The target was the protein component of ribonuclease P from Bacillota, part of the enzyme that trims the 5′ ends of precursor tRNAs. Its site spanned helices, strands and loops, mixing many basic side chains with aromatic and aliphatic ones.

Target sequence: MKRAFRVKKHEDFDFIIKNGVKIKSKNFNLYFVKAPKEQLYTRIGLAVGKSNGHAVTRVREKRQVRAMISKRNDYSLPLDIIISIRPCYKESEFESNERELNSLLDTIKEKYN

The starting binder, a 75-residue minibinder with three helices: MTHYEELIAEFKSAVRKGELSEMQDKLEQLEAAIAFYETYLDENPDSDDNELPERRLSQLLRIRAKMKRAIKKAQ

Computed backbone of the complex, before any changes:
Amino acid sequence: MKRAFRVKKHEDFDFIIKNGVKIKSKNFNLYFVKAPKEQLYTRIGLAVGKSNGHAVTRVREKRQVRAMISKRNDYSLPLDIIISIRPCYKESEFESNERELNSLLDTIKEKYN
Amino acid sequence: MTHYEELIAEFKSAVRKGELSEMQDKLEQLEAAIAFYETYLDENPDSDDNELPERRLSQLLRIRAKMKRAIKKAQ
Repeated sequence: MKRAFRVKKHEDFDFIIKNGVKIKSKNFNLYFVKAPKEQLYTRIGLAVGKSNGHAVTRVREKRQVRAMISKRNDYSLPLDIIISIRPCYKESEFESNERELNSLLDTIKEKYN
Repeated sequence: MTHYEELIAEFKSAVRKGELSEMQDKLEQLEAAIAFYETYLDENPDSDDNELPERRLSQLLRIRAKMKRAIKKAQ
């Protein structure tokens, strides 16, 4: 079982947003780059801005999306991904949001190569 | 060169061409960068090395204001 690691450094986030391939949906903007192939894991960073709501709302949205991420176990590819949660995201729609995010992550895996 | 000079140039090109949808797409890309820095700073409030990310966020917020004004004029 392979869990995703976190993108922690702001320099890494800058690189991914600047150089990454963008894929988007109603509730998410994703950016991804290929990492060096010696990286035998995927890194994922989350972004939620103040336009999404108050601090409590932003914490709850991050928690929901981290739960979606941790249910998957297919993180062995050398990928760096930023998931930006768009302001129209609704906590009450967890299951449809999860299907939407999984579709985007599946697309990224299909585009790898 | 700044990480966002290419984004700004692409936005200005869209302004010259009157491509409102492209202008909005570049604004959204900038909003993602802002969201990332806001998230980073929320999670690292007392870090010793926050001067650079704080400066970057301030720059991005000023650029956002300019982009929003240009989009409003184009509508």

All structures and binding outcomes here were computed, and none was measured experimentally. Each variant was built on and compared with the template, meaning the best design up to that point.

Aspartate in place of Leu52, in the binder's third helix, left predicted binding about the same. Both side chains only grazed the target's His10, so there was apparently little to lose. The substitution was not kept.

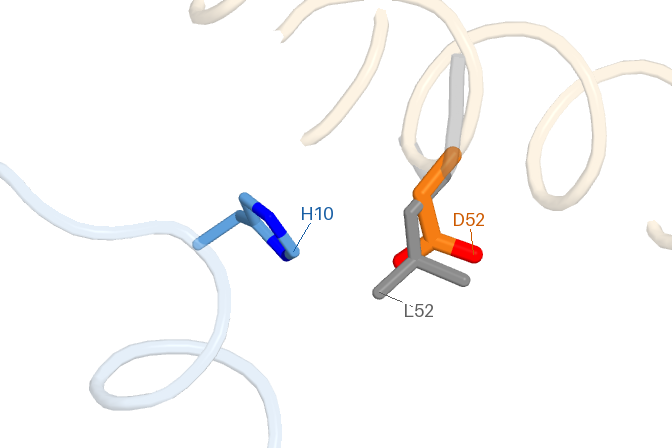
Aspartate in place of Leu52 near target His10, with the old side chain gray, the new one orange and target residues blue. The close-ups each come from a single predicted structure, whose polar contacts are dashed; the text goes by what most predictions agree on, which may be fewer bonds.

Serine in place of Asp25, with tyrosines in place of Glu28 and Phe36, all in the second helix, was predicted to destabilize the complex. Tyr36 added hydrogen bonds to the target backbone at Lys8 and His10. However, Asp25's salt bridge to target Lys24 disappeared, as did Glu28's to Lys22, Lys24 and Arg86. Removing two acids from a basic patch probably outweighed the new bonds, though no substitution was isolated.

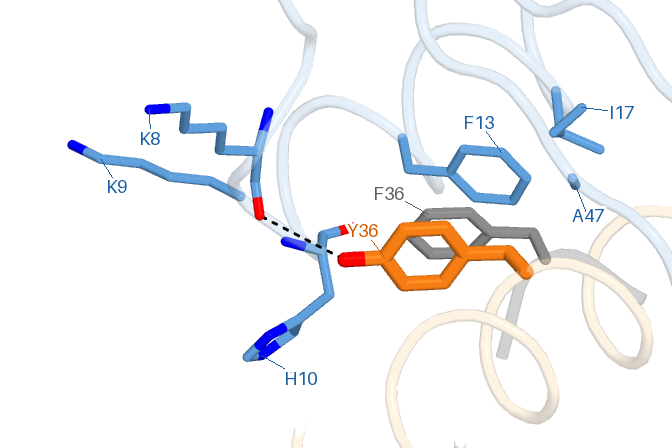
Tyrosine in place of Phe36, with target Lys8, His10, Phe13 and nearby residues.

Methionine in place of Gln29 made no appreciable predicted difference and was dropped. Glutamine had brushed the target's Ile17 and Tyr31, and methionine's contacts with Lys22 and Tyr31 were just as faint.

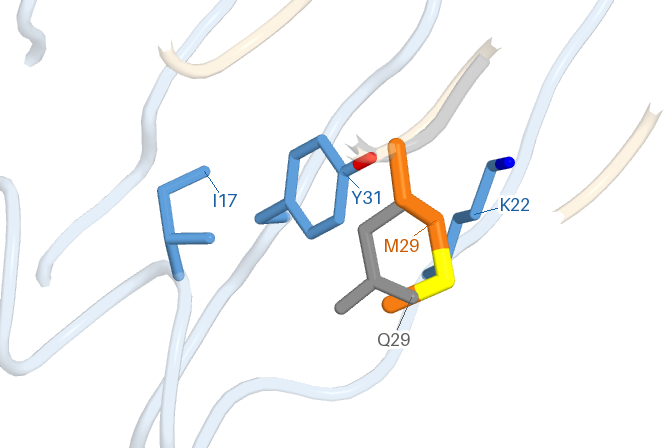
Methionine in place of Gln29, with target Ile17, Lys22 and Tyr31.

Glutamine in place of His3, in the first helix, was neutral in the prediction. Histidine had rested against the target's Asp14 and Lys18, whereas glutamine hydrogen-bonded to Asp14 and let go of Lys18. Some packing elsewhere also vanished, perhaps offsetting the new bond. The template stood.

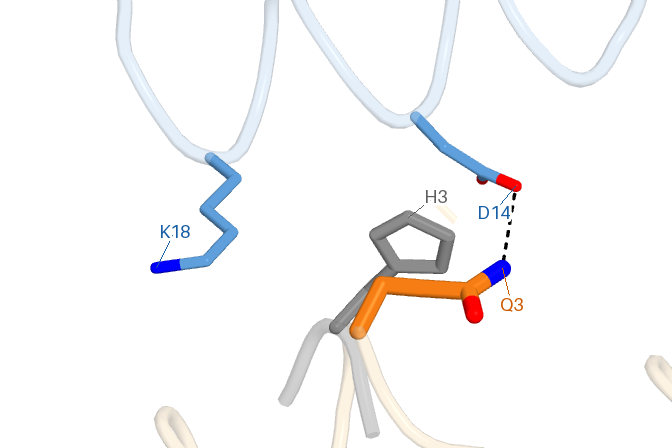
Glutamine in place of His3, with target Asp14 and Lys18.

Tryptophan in place of Tyr4 brought neither a predicted gain nor a loss, and was set aside. Tyrosine's hydrogen bond to target Asp14 gave way to glancing contacts with Asp14 and Ile17, suggesting that the bond was dispensable.

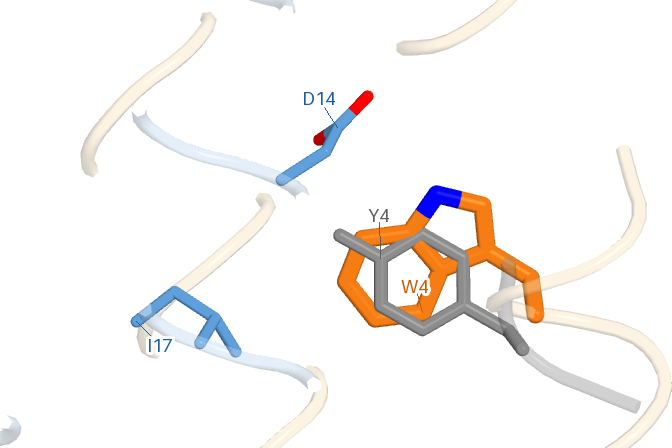
Tryptophan in place of Tyr4, with target Asp14 and Ile17.

With valine in place of Phe36, predicted stability was essentially unchanged. Phenylalanine had lain against the target's His10 and Phe13, while valine met Phe13 and Ile17. One patch of packing seemed to replace another, and the template kept phenylalanine.

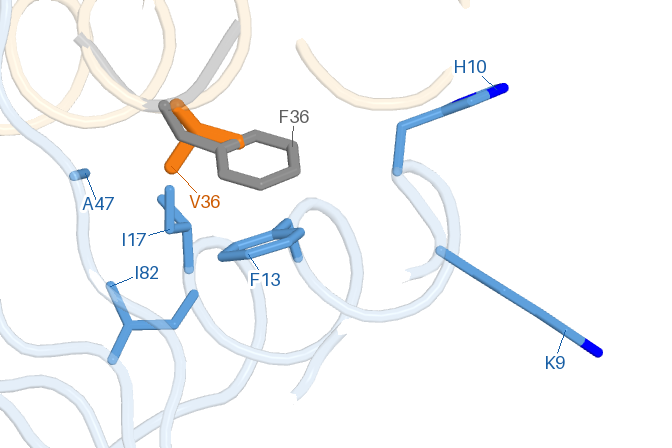
Valine in place of Phe36, with target His10, Phe13, Ile17 and nearby residues.

Tryptophan in place of Phe36 was predicted to stabilize the complex, and this variant became the template. The indole retained the target's His10 and Phe13 and also reached Lys9 and Ala47. The binder's Tyr37 and Tyr40 gave up some packing, but the larger ring plausibly covered enough extra surface to compensate.

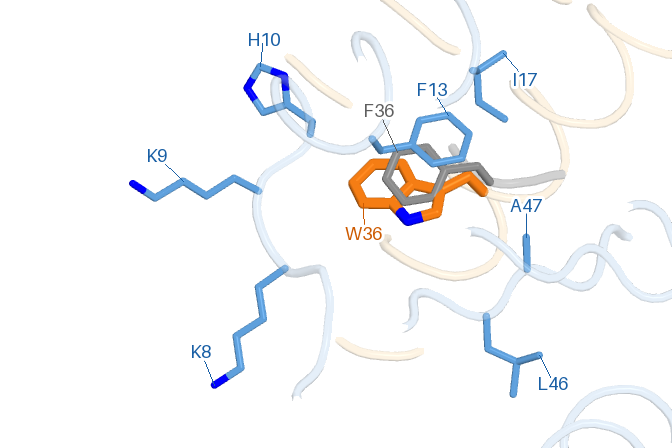
Tryptophan in place of Phe36, with target Lys9, His10, Phe13, Ala47 and nearby residues.

Phenylalanine in place of Asp25 gave a predicted loss. In this template the aspartate only skimmed target Lys22, as did the new ring. Elsewhere, new contacts formed with target Ile17, but the binder's Glu28 lost its bonds to Lys24 and Asn29, and Trp36 left Ala47. The cost may have come from these shifts, or from removing negative charge near the target's lysines.

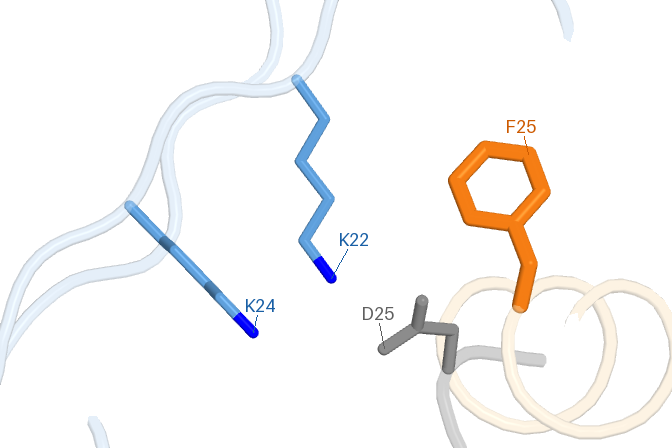
Phenylalanine in place of Asp25, with target Lys22 and Lys24.

Valine in place of His3, aspartate in place of Ala32 and glutamate in place of Asp42 together produced a large predicted gain, and all were carried forward. Val3 still leaned on target Asp14, and Glu42 preserved the salt bridge to Arg58. The conspicuous change was at binder position 32. Alanine had simply sat against the target's Tyr31, but aspartate hydrogen-bonded to Asn29, Tyr31 and Ser84. A carboxylate suits that cluster of strand-borne donors, making it the likeliest contributor, although it was not tested alone.

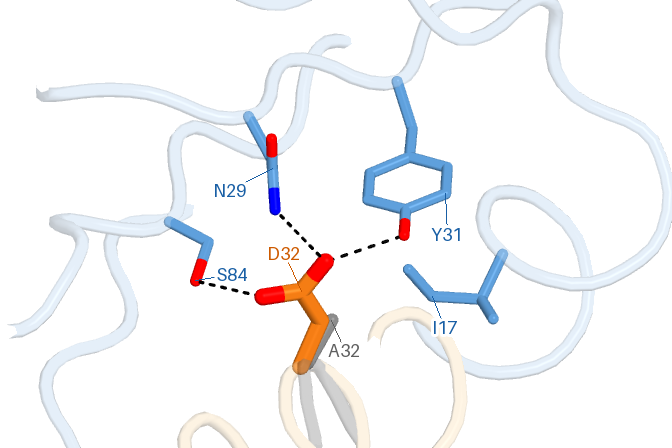
Aspartate in place of Ala32, with target Ile17, Asn29, Tyr31 and Ser84.

Isoleucine in place of Gln29 was predicted to stabilize the complex and joined the template. It maintained packing against target Tyr31 but gave up the hydrogen bond that glutamine had by then formed to Ile17's backbone. The binder's Met1 gained a backbone hydrogen bond to target Lys18. A branched nonpolar side chain may have fitted the aromatic ring better, but the contacts did not clearly explain the result.

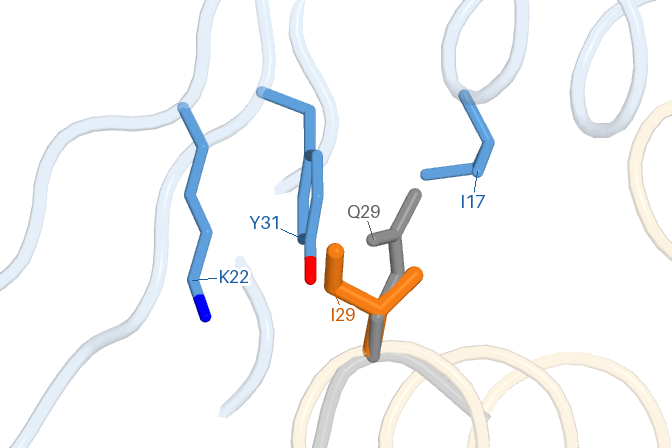
Isoleucine in place of Gln29, with target Ile17, Lys22 and Tyr31.

Aspartates in place of Glu28 and Ser47, plus valine in place of Ile71, left the prediction level and were not adopted. The shorter Asp28 held target Lys22 and hydrogen-bonded to Asn29, but no longer reached Lys24 or Arg86. Binder positions 47, in a loop, and 71, in the third helix, had no lasting target contact before or after. Either acid seemed acceptable at position 28.

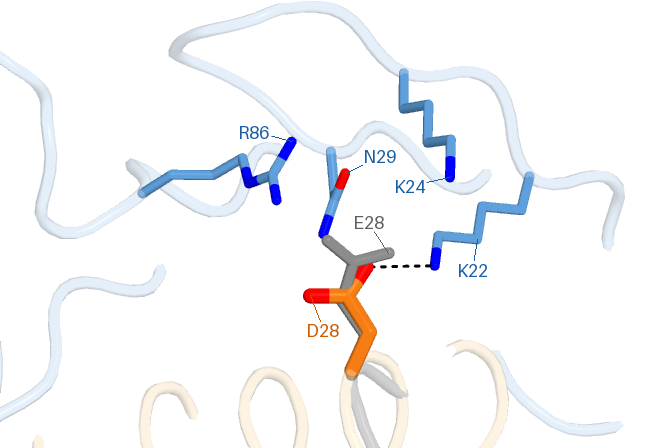
Aspartate in place of Glu28, with target Lys22, Lys24, Asn29 and Arg86.

Lysine in place of the binder's Gln24 had no evident predicted effect. Neither residue steadily engaged the target, which probably explained why the added positive charge was tolerated. Glutamine stayed.

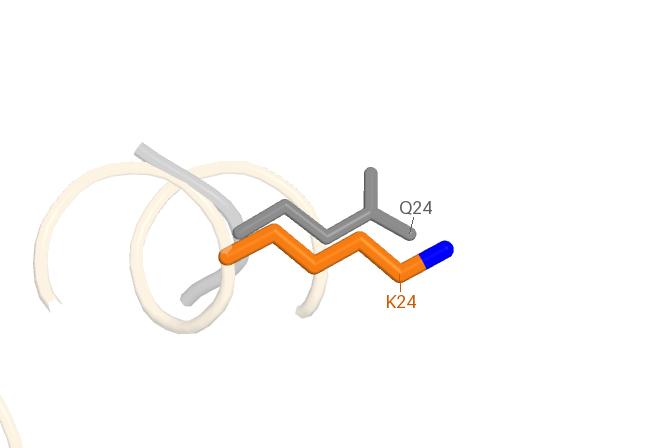
Lysine in place of Gln24, with no target residue close enough to draw.

Arginine in place of Glu42 was predicted to destabilize the complex. The salt bridge to target Arg58 was replaced by a positive charge close to both Arg58 and Lys62. Repulsion from this basic helix was the natural explanation.

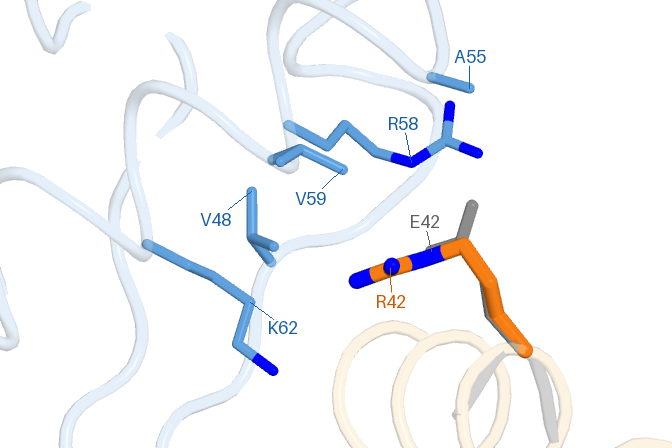
Arginine in place of Glu42, with target Arg58, Lys62 and nearby residues.

Glutamine in place of Met1, leucine in place of Asp32 and isoleucine in place of Trp36 resulted in a large predicted loss. Leu32 touched target Tyr31 but could make none of aspartate's hydrogen bonds. Ile36 kept target Phe13 and Ile82 while trading Ala47 for Ile17, and Gln1 lost the backbone bond to Lys18. The binder's Ala33 and Ala35 also lost their packing. Both central positions probably mattered, but their shares could not be separated.

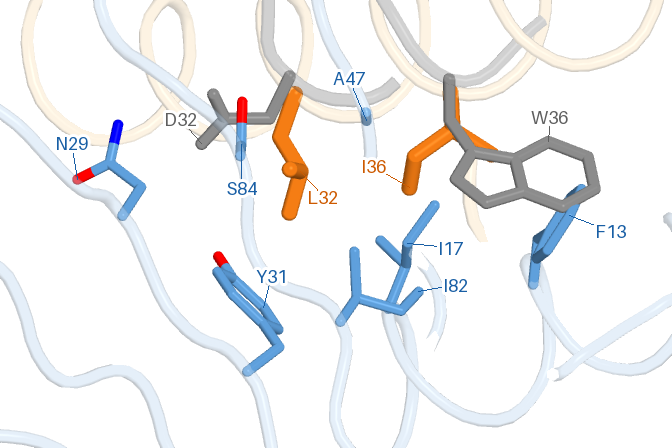
Isoleucine in place of Trp36 and leucine in place of Asp32, with target Phe13, Asn29, Tyr31, Ala47, Ser84 and nearby residues.

Aspartate in place of Glu42 left predicted stability where it was, and the template retained glutamate. Both acids paired with target Arg58, so charge appeared to matter more than length. This also suggested that Glu42 had contributed little to the earlier triple substitution's predicted gain.

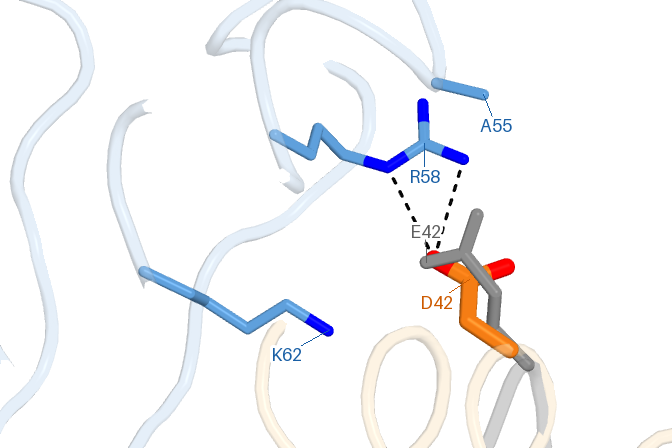
Aspartate in place of Glu42, with target Ala55, Arg58 and Lys62.

Alanine in place of Tyr4, tyrosine in place of Glu28 and leucine in place of Glu38 added up to a predicted loss. Ala4 fell out of contact with target Asp14, and Tyr28 forfeited the salt bridges to Lys22, Lys24 and Arg86. Leu38 lay against the target's Gly49 and Lys50 without glutamate's hydrogen bond to the Lys50 backbone. Both variants containing Tyr28 had thus fared worse, hinting at a preference for an acid there, though each carried other substitutions.

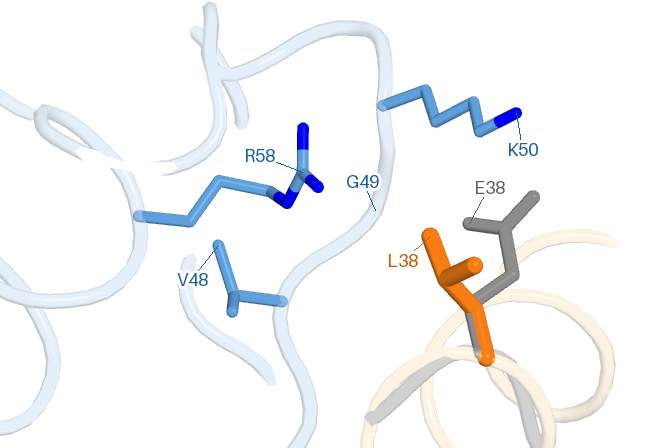
Leucine in place of Glu38, with target Val48, Gly49, Lys50 and Arg58.

Aspartate in place of Glu6, lysine in place of Glu38 and alanine in place of Thr39 were together predicted to destabilize the complex. Asp6 kept the salt bridge to target Lys18. Lys38, however, exchanged a hydrogen bond to the target's Lys50 backbone for like charge beside that residue, and Ala39 lacked threonine's bond to the Val48 backbone. Weaker attachment to this target loop was a plausible cause.

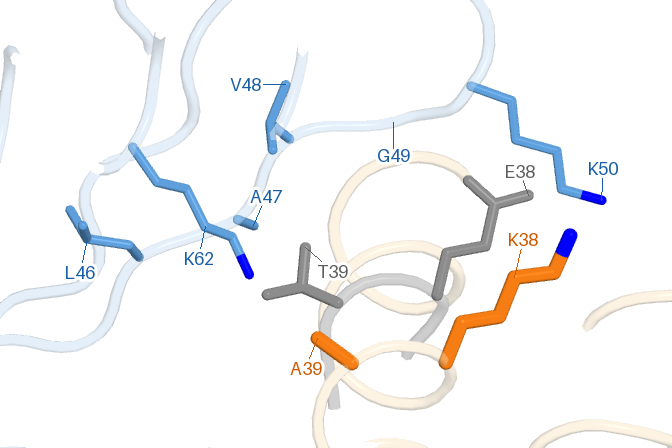
Alanine in place of Thr39 and lysine in place of Glu38, with target Val48, Lys50, Lys62 and nearby residues.

The best design overall was the template carrying Val3, Ile29, Asp32, Trp36 and Glu42. It showed a large predicted gain over the start, with a confidently modelled interface.

Final sequence: MTVYEELIAEFKSAVRKGELSEMQDKLEILEDAIAWYETYLEENPDSDDNELPERRLSQLLRIRAKMKRAIKKAQ

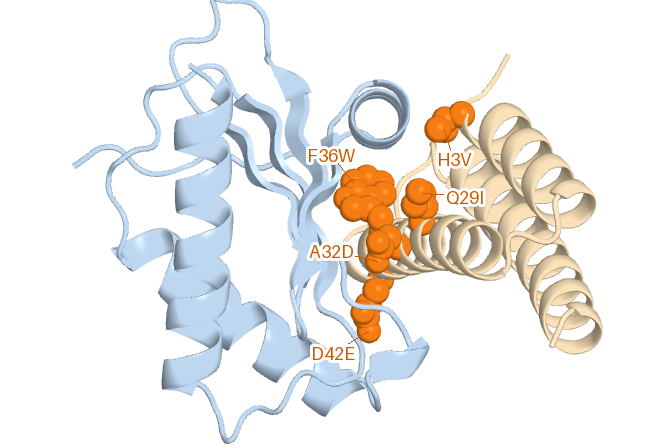
The whole final complex, with the target pale blue, the binder pale orange and side chains that differ from the start as orange spheres.

The predictions favored an interface carried mainly by the binder's second helix. At its center were tryptophan at position 36, against the target's Phe13, Ala47 and Ile82, and aspartate at 32, bonded to Asn29, Tyr31 and Ser84, with isoleucine at 29 also resting on Tyr31. Around these, the favored design placed acids at binder position 28, facing target Lys22, Lys24 and Arg86, and at 42, facing Arg58, where either length served. Glu38 and Thr39 held the target's loop backbone, though their value was only tested in combinations. Binder positions 3, 4, 24 and 52 tolerated the alternatives tried singly. The predictions argued against positive charge at 42 and probably 38, bulky uncharged residues replacing the acids at 25 and 28, and giving up Asp32 and Trp36 together.